# Fitting a minibinder to a glutamine amidotransferase domain

A surface rich in leucine, valine and proline offers few polar handles, so a binder must match its shape while satisfying any backbone groups it buries. That was the problem posed by the helices, strands and loops of this site, on a glutamine amidotransferase domain-containing protein from Candidatus Rokubacteria bacterium.

Target sequence: MEVARVGIVGDFDAGYEIHHTSDRALAQLGLRPQWVASSEVSAQRPEERLAGYAGLLIAPASRPYRSIAGVHAAIRFARERGVPLVGT

Starting binder, 77 residues: NLKKKKKYFNIIITVPTKNGKNKTVTYTIPLDKNSTKEAKEEVDELFDELIDELASEKDKEILRIFKELIKQYIKLL

The predicted pose of the binder on its target:
């Protein structure tokens, strides 16, 4: 696998253009986006879902996240493990 | 009640730094005072300063790509 993977933490909404832009832009810029639902991030063991990404993106939300605790855990994971993260 | 307009665009950034201290930064770009061009320029300034702090070129490359993505988000708002 030659292409760095980016985890997009958020709850994909097919009707939200910014979510489609996230996929398209990351792919065009040479990264492999992979969505991780906020509810799939364990507050206790976030590495189970988040290990191995070269970077993390917290997707903008059109609705409240399914798990705000999962979003917070992703931010904490990135800080503690030294993974570049951007959220909006 | 007036139609609400988004006044701010908030950015959270986690930066792996050379000193071994990983840092989370929150930045707010006012949208009601800035054109889209001005907002994108603020994103460039923020990311370019933070990128100088990173230890590896791979981390810098990831953040450069994230910078371009954030500018695309601003265009859509």
């Amino acid at each position: 696998m030659e292409v760095a993977r980016v985890g997009i933490v958020g709850d994909f909404d097919a009707g939200y253009e910014i979510h489609h832009t996230s996929d398209r832009a990351l792919a065009q810029l040479g990264l492999r986006p992979q969505w991780v639902a906020s509810s799939e991030v364990s507050a206790q063991r976030p590495e189970e879902r988040l290990a191995g990404y070269a970077g993390l993106l917290i997707a903008p939300a059109s609705r409240p996240y399914r798990s705000i605790a999962g979003v917070h855990a992703a931010i904490r994971f990135a800080r503690e493990r030294g993974v570049p993260l951007v959220g909006t | 009640n007036l139609k609400k307009k988004k006044k701010y665009f908030n950015i959270i950034i986690t930066v792996p730094t050379k000193n071994g201290k990983n840092k989370t930064v929150t930045y707010t770009i006012p949208l009601d005072k800035n054109s889209t061009k001005e907002a994108k320029e603020e994103v460039d300034e923020l990311f370019d300063e933070l990128i100088d702090e990173l230890a590896s070129e791979k981390d810098k490359e990831i953040l450069r790509i994230f910078k371009e993505l954030i500018k695309q988000y601003i265009k859509l708002l």

The binder met the site mainly with its first strand and second helix. Each mutant was built on the working design, the best so far, and compared with it. All structures and effects on binding were a computer model's plausible guesses, not measurements.

## 1. F66M and L69F

On the binder's second helix, Phe66 touched the target's Val6, Leu26, Gly55, Leu56 and Val86, and Leu69 touched its Leu26 and Leu57. Together, F66M and L69F gave a compromised predicted affinity. Phe69 added the target's Ser22 and Ala25, but Met66 lost Val6 and Leu26, perhaps filling that hollow less well than a ring.

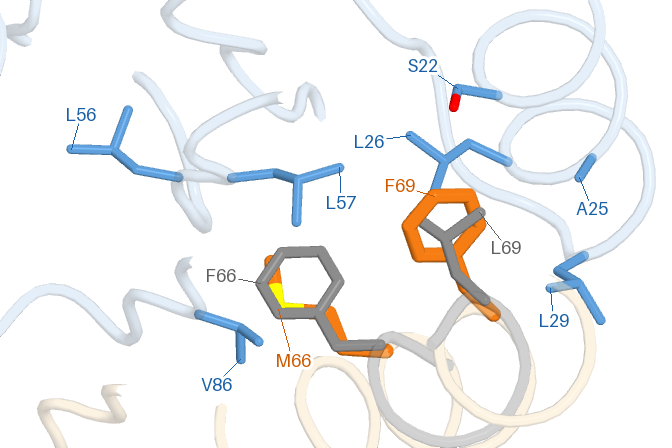
F66M and L69F (old side chains gray, new ones orange) beside target Leu26, Leu57 and Val86 (blue). Here and below, any dashes link polar atoms that lie close in one sampled model; some don't hold up in repeat predictions, and the text doesn't count them.

## 2. I65L and F66Q

Binder Ile65 lay against the target's Leu29 and Leu31, next to Phe66 in its hollow. I65L with F66Q weakened predicted binding. Leu65 kept both partners. Gln66 hydrogen-bonded to the target backbone at Leu56 and Pro84, which probably could not repay the lost nonpolar packing.

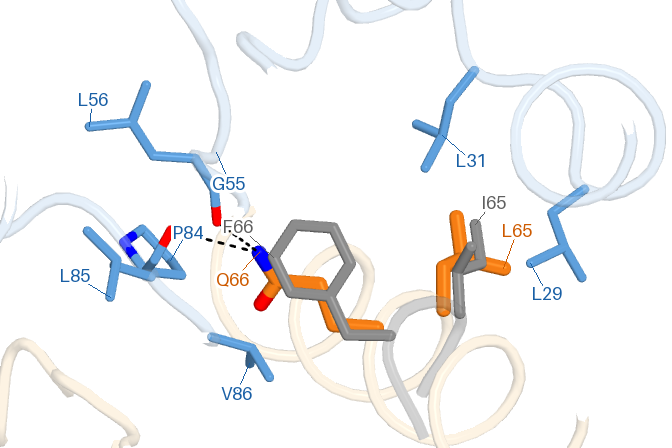
I65L and F66Q with target Leu29, Leu31, Leu56 and Pro84.

## 3. F47L and Y73T

Phe47, on the binder's first helix, touched target Val86. Tyr73, on the second, packed against target Ile18, Ser22, Pro60 and Thr88 and hydrogen-bonded to Ser22. For predicted binding, F47L with Y73T was detrimental. Leu47 had no lasting contact and Thr73 kept only Ile18, so both may have been too short.

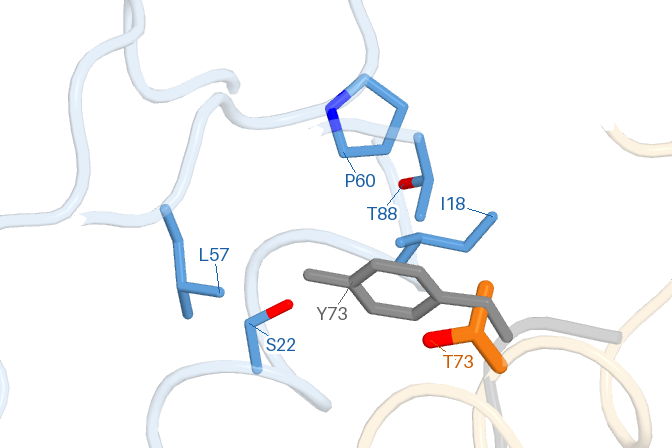
Y73T with target Ile18, Ser22, Pro60 and Thr88.

## 4. L63A and F66L

Binder Leu63 rested on the target's Pro84, one helical turn from Phe66. Modelled in complex, the L63A/F66L mutant seemed a far weaker binder. Ala63 fell away from the target and Leu66 held only Val86. Shrinking both probably left the hollow underfilled.

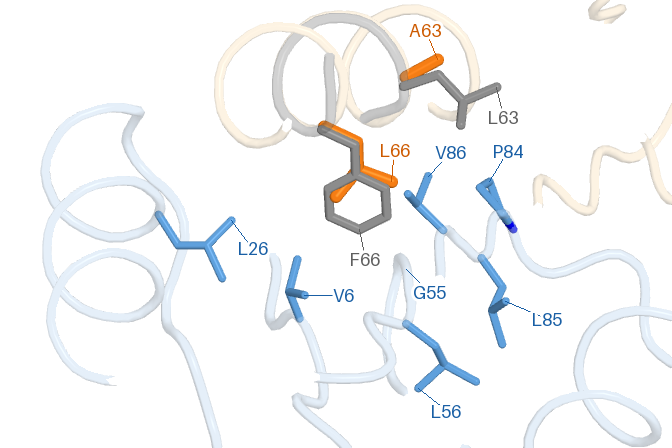
L63A and F66L with target Leu56, Pro84 and Val86.

## 5. D59F and Y73E

Binder Asp59 also touched target Pro84, while Tyr73 spanned target Ile18 to Thr88. Introducing D59F and Y73E sharply lowered predicted affinity. Phe59 found no new partner. Glu73 kept Ile18 and hydrogen-bonded to Thr88 but lost Ser22 and Pro60; a carboxylate was probably a poor substitute for a partly buried ring.

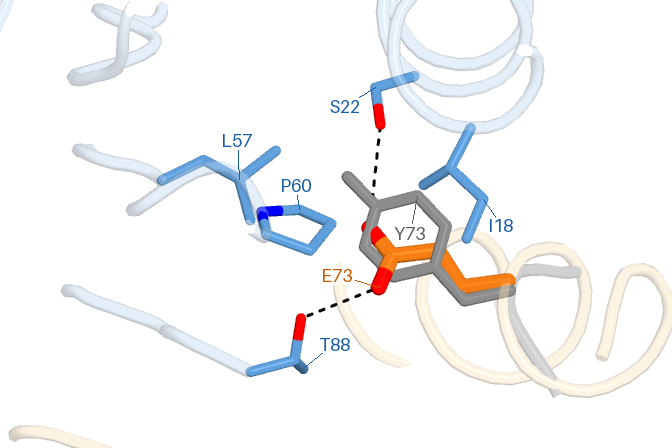
Y73E with target Ile18, Ser22, Pro60 and Thr88.

## 6. F9A and L76I

Phe9, on the binder's first strand, touched target Thr88, and Leu76, late in its second helix, touched target Glu17, Ile18 and Thr21. F9A with L76I yielded a binder expected to grip less firmly. Ala9 lost Thr88 and Ile76 lost Glu17; either loss could have mattered.

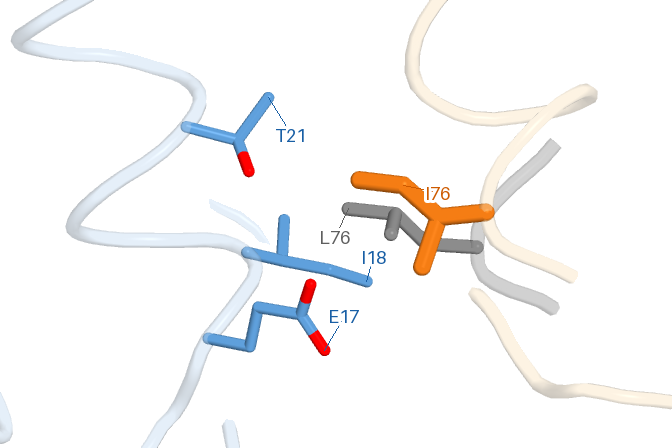
L76I with target Glu17, Ile18 and Thr21.

## 7. K58R and L69G

On the binder's second helix, Lys58 had no regular partner, whereas Leu69 covered target Leu26 and Leu57. K58R with L69G left predicted affinity severely compromised. Arg58 grazed target Ala4 and Ala54, Gly69 held nothing, and binder Tyr73 lost its hydrogen bond. Glycine may have both opened a cavity and loosened the helix.

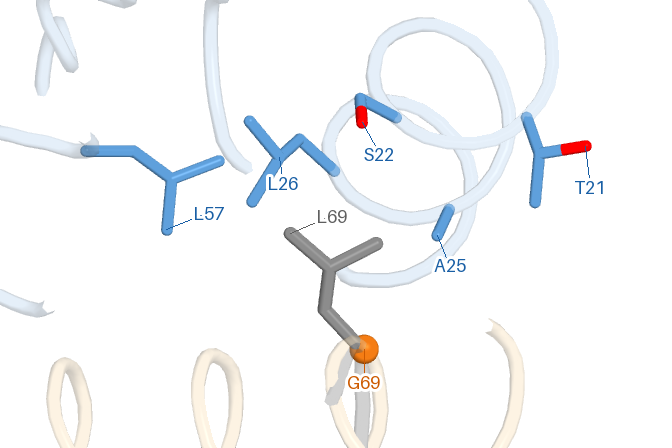
L69G with target Leu26 and Leu57.

## 8. K6N and N22Q

Lys6, in a binder loop, made no steady contact. Asn22, on the binder's second strand, touched target Arg79 and hydrogen-bonded to its backbone. K6N with N22Q strengthened predicted binding, and both were carried forward. Asn6 remained unengaged, and Gln22 kept the packing without the bond. Nearby, binder Val15 gained target Pro84 while Thr14 lost Ala78 and Arg79. These shifts offered no clear explanation.

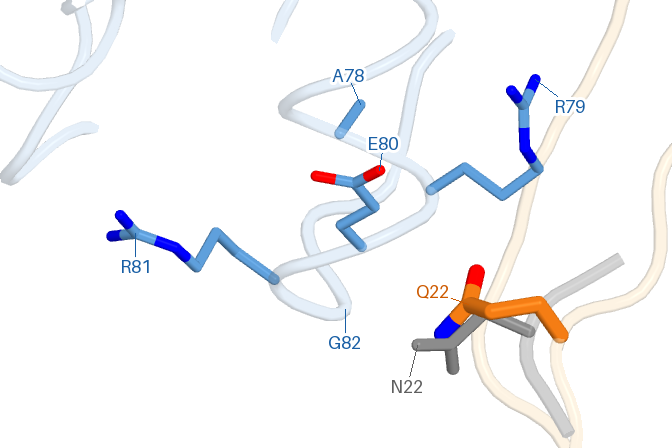
N22Q with target Ala78 and Arg79.

## 9. I13V and F47V

Ile13, on the binder's first strand, shared target Val86 with Phe47. I13V with F47V was computed to be detrimental to binding. Val13 kept the contact, but Val47 lost it, as leucine had. The smaller residue may also have supported the binder's own fold less well.

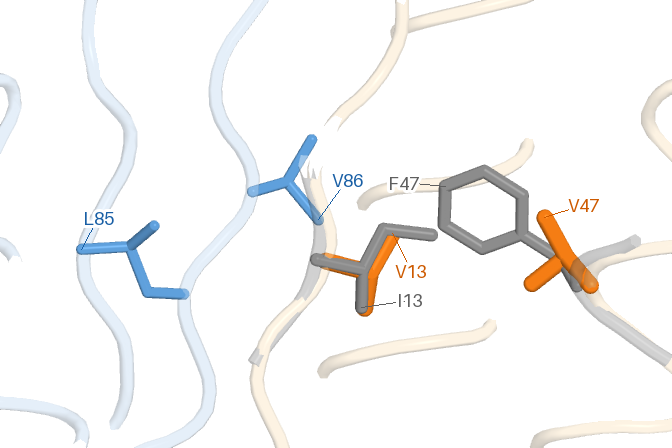
I13V and F47V with target Leu85 and Val86.

## 10. T14I and Q22T

Thr14, on the binder's first strand, packed against target Leu85 and paired with its backbone; Gln22 touched target Arg79. The modelled T14I/Q22T mutant appeared to bind more strongly and became the working design. Ile14 kept those links and added target Ile75, Ala78 and Arg79, while Thr22 restored the hydrogen bond to Arg79's backbone. Either the fuller nonpolar packing or that bond could have helped.

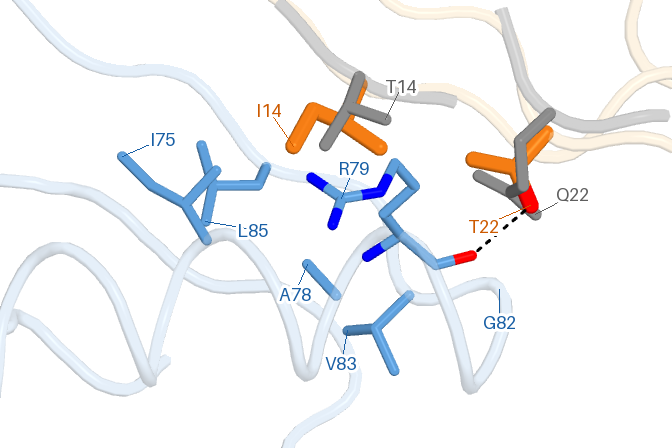
T14I and Q22T with target Ile75, Ala78, Arg79 and Leu85.

## 11. I12L and D59N

Ile12, on the same binder strand, touched target Ile75 and Gly87 and paired with Gly87's backbone; Asp59 touched target Pro84. Introducing I12L and D59N raised predicted affinity, and both were kept. Leu12 retained Ile75 and the backbone bond and reached Leu85, while Asn59 stayed on Pro84. Binder Phe66 gained Pro84 and Leu85, although Ile13 and Phe47 slipped from Val86. Leucine's shape or the removed charge may have improved the seating.

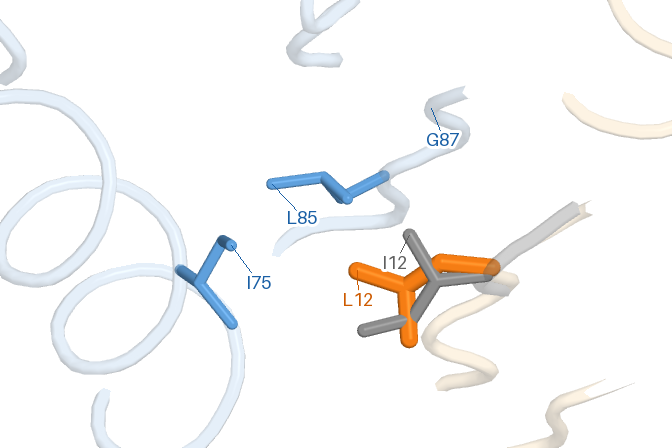
I12L with target Ile75, Leu85 and Gly87.

## 12. Y73V and L76E

Binder Tyr73 still touched target Ile18, Pro60 and Thr88 and hydrogen-bonded to Ser22; Leu76 touched target Ile18 and Thr21. Y73V with L76E yielded a binder predicted to hold less firmly than the working design. Val73 reached only Ile18. Glu76 kept its packing but lay near the target's Glu17, probably adding repulsion to the loss of the ring.

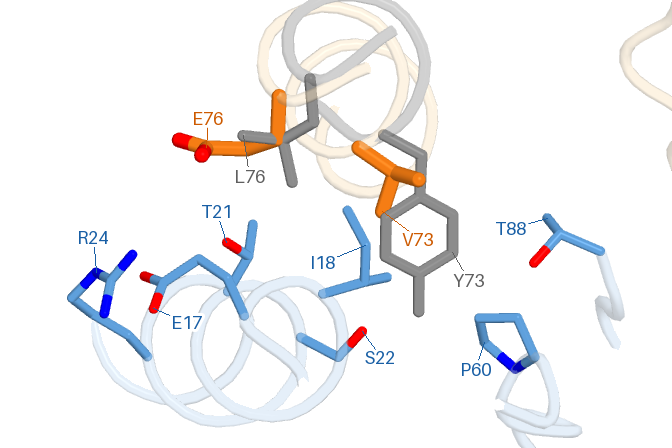
Y73V and L76E with target Glu17, Ile18, Thr21 and Ser22.

## 13. N10T and F66Q

Asn10, on the binder's first strand, brushed target Gly87 and Thr88, while Phe66 packed broadly between target Val6 and Val86. With N10T and F66Q, expected affinity was badly compromised. Thr10 remained marginal. Gln66 again bonded to the target backbone but packed only against Pro84 and Val86, suggesting that the hollow needed nonpolar bulk.

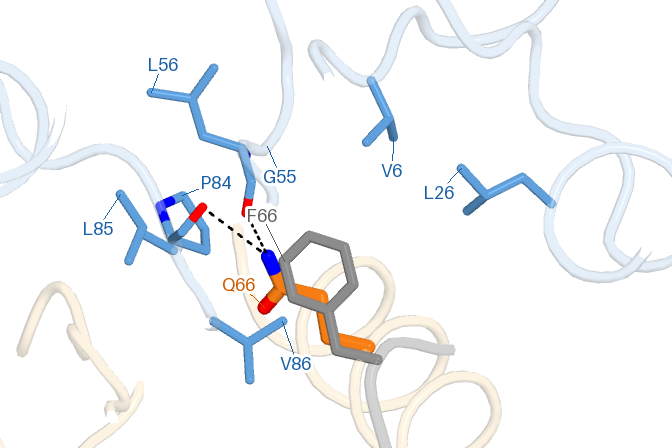
F66Q with target Val6, Leu56, Pro84 and Val86.

## 14. I13V and L54M

Binder Ile13 now only skimmed target Leu85 and Val86, and Leu54, on the first helix, had no steady contact. I13V with L54M left predicted binding essentially unchanged, and neither was kept. Val13 settled against Val86, and Met54 stayed unengaged. This hinted that F47V had caused mutant 9's setback, although the backgrounds differed.

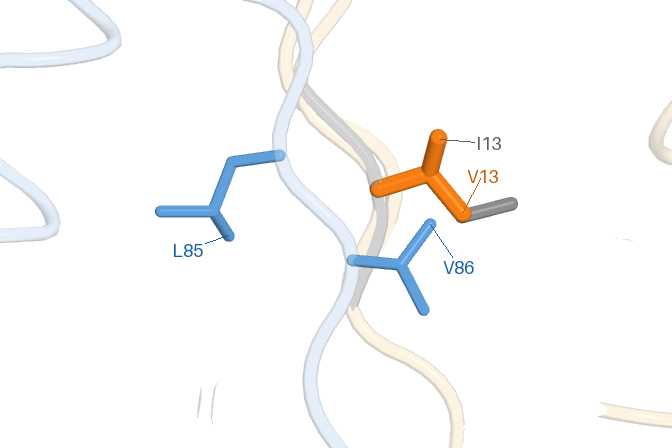
I13V with target Leu85 and Val86.

## 15. N10W and I14W

Binder Asn10 lay at the fringe by target Gly87 and Thr88, while Ile14 nestled among target Ile75, Ala78, Arg79 and Leu85. For predicted binding, N10W with I14W was strongly detrimental. Trp10 gained no real contact. Trp14 hydrogen-bonded to Ala78's backbone but lost Ile75, perhaps being too large. However, both mutants lacking Asn10 fared badly, so that loss may have contributed.

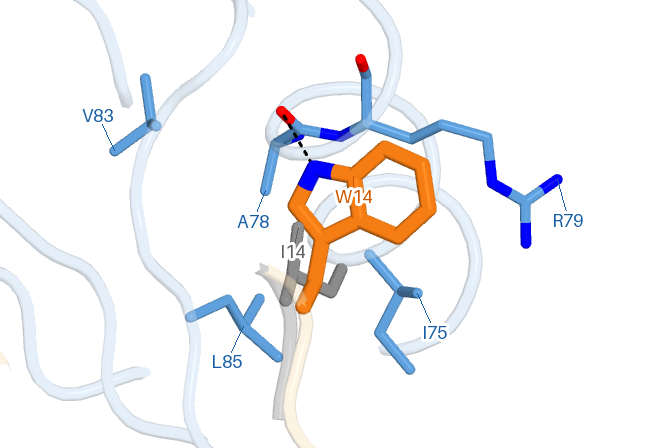
I14W with target Ile75, Ala78, Arg79 and Leu85.

## 16. I70M and L77F

Ile70, on the binder's second helix, touched target Val86, and the terminal Leu77 had no regular partner. In the modelled complex, the I70M/L77F mutant seemed about equal as a binder and was not adopted. Met70 added target Thr88, while Phe77 found nothing. Both positions apparently tolerated another nonpolar residue.

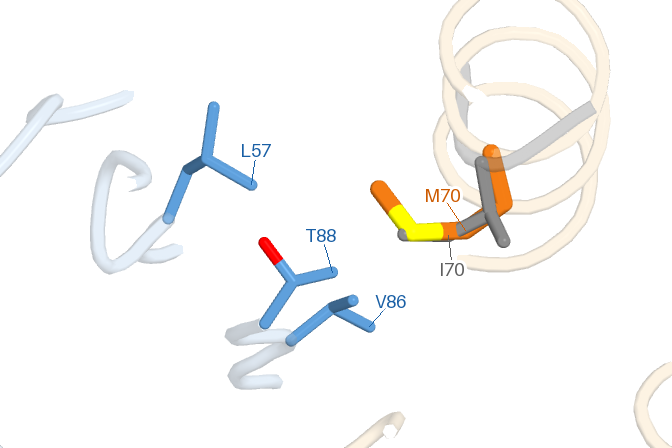
I70M with target Val86 and Thr88.

## 17. I11R and Q72L

Ile11, on the binder's first strand, grazed target Val86 and Gly87; Gln72, on its second helix, grazed target Thr21. Introducing I11R and Q72L greatly lowered predicted affinity. Leu72 packed against Thr21 and Arg11 against Thr88, but binder Phe9 and Tyr73 both lost Thr88. Arginine may have displaced the two rings.

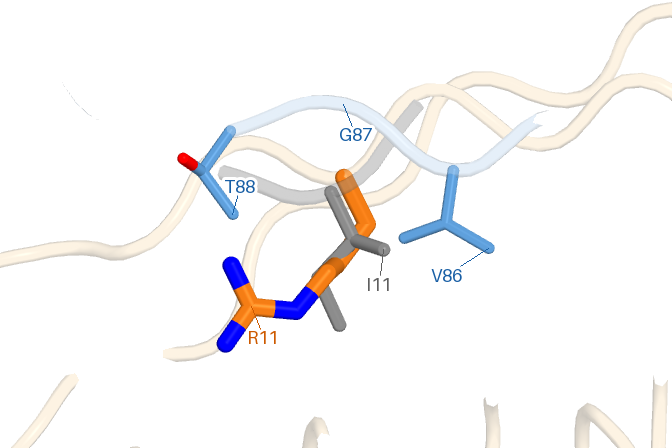
I11R with target Val86, Gly87 and Thr88.

## What the predictions favor

Mutant 11 was the best design, carrying K6N, I12L, T14I, N22T and D59N relative to the start. Its interface was modelled with confidence, and its predicted binding was far better than the starting binder's.

Final sequence: NLKKKNKYFNILIIVPTKNGKTKTVTYTIPLDKNSTKEAKEEVDELFDELIDELASEKNKEILRIFKELIKQYIKLL

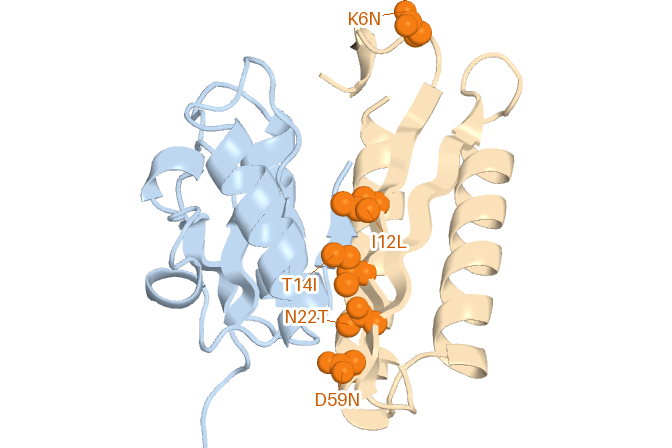
The final complex, with the target pale blue, the binder pale orange and side chains differing from the start as orange spheres.

Because mutations came in pairs, individual preferences remained inferences. The predictions favored a binder strand paired with the backbone of target Leu85 and Gly87, with medium aliphatic side chains, Leu12 and Ile14, against target Ile75 and Leu85. Beside it, binder Thr22 supplied a small polar group for the backbone of target Arg79.

On the binder's helix, they favored aromatic Phe66 in the hollow by target Leu56 and Val86, and Tyr73 for both packing and a hydrogen bond to target Ser22. Binder Leu63, Leu69 and Leu76 provided nonpolar support, with neutral Asn59 beside target Pro84. Phe9 and Phe47 also seemed worth keeping.

The changes to avoid were smaller or more polar replacements for Phe66 and Tyr73, glycine at binder position 69, tryptophan at 14, arginine at 11 and an acid near target Glu17. A new hydrogen bond did not appear to compensate for lost packing.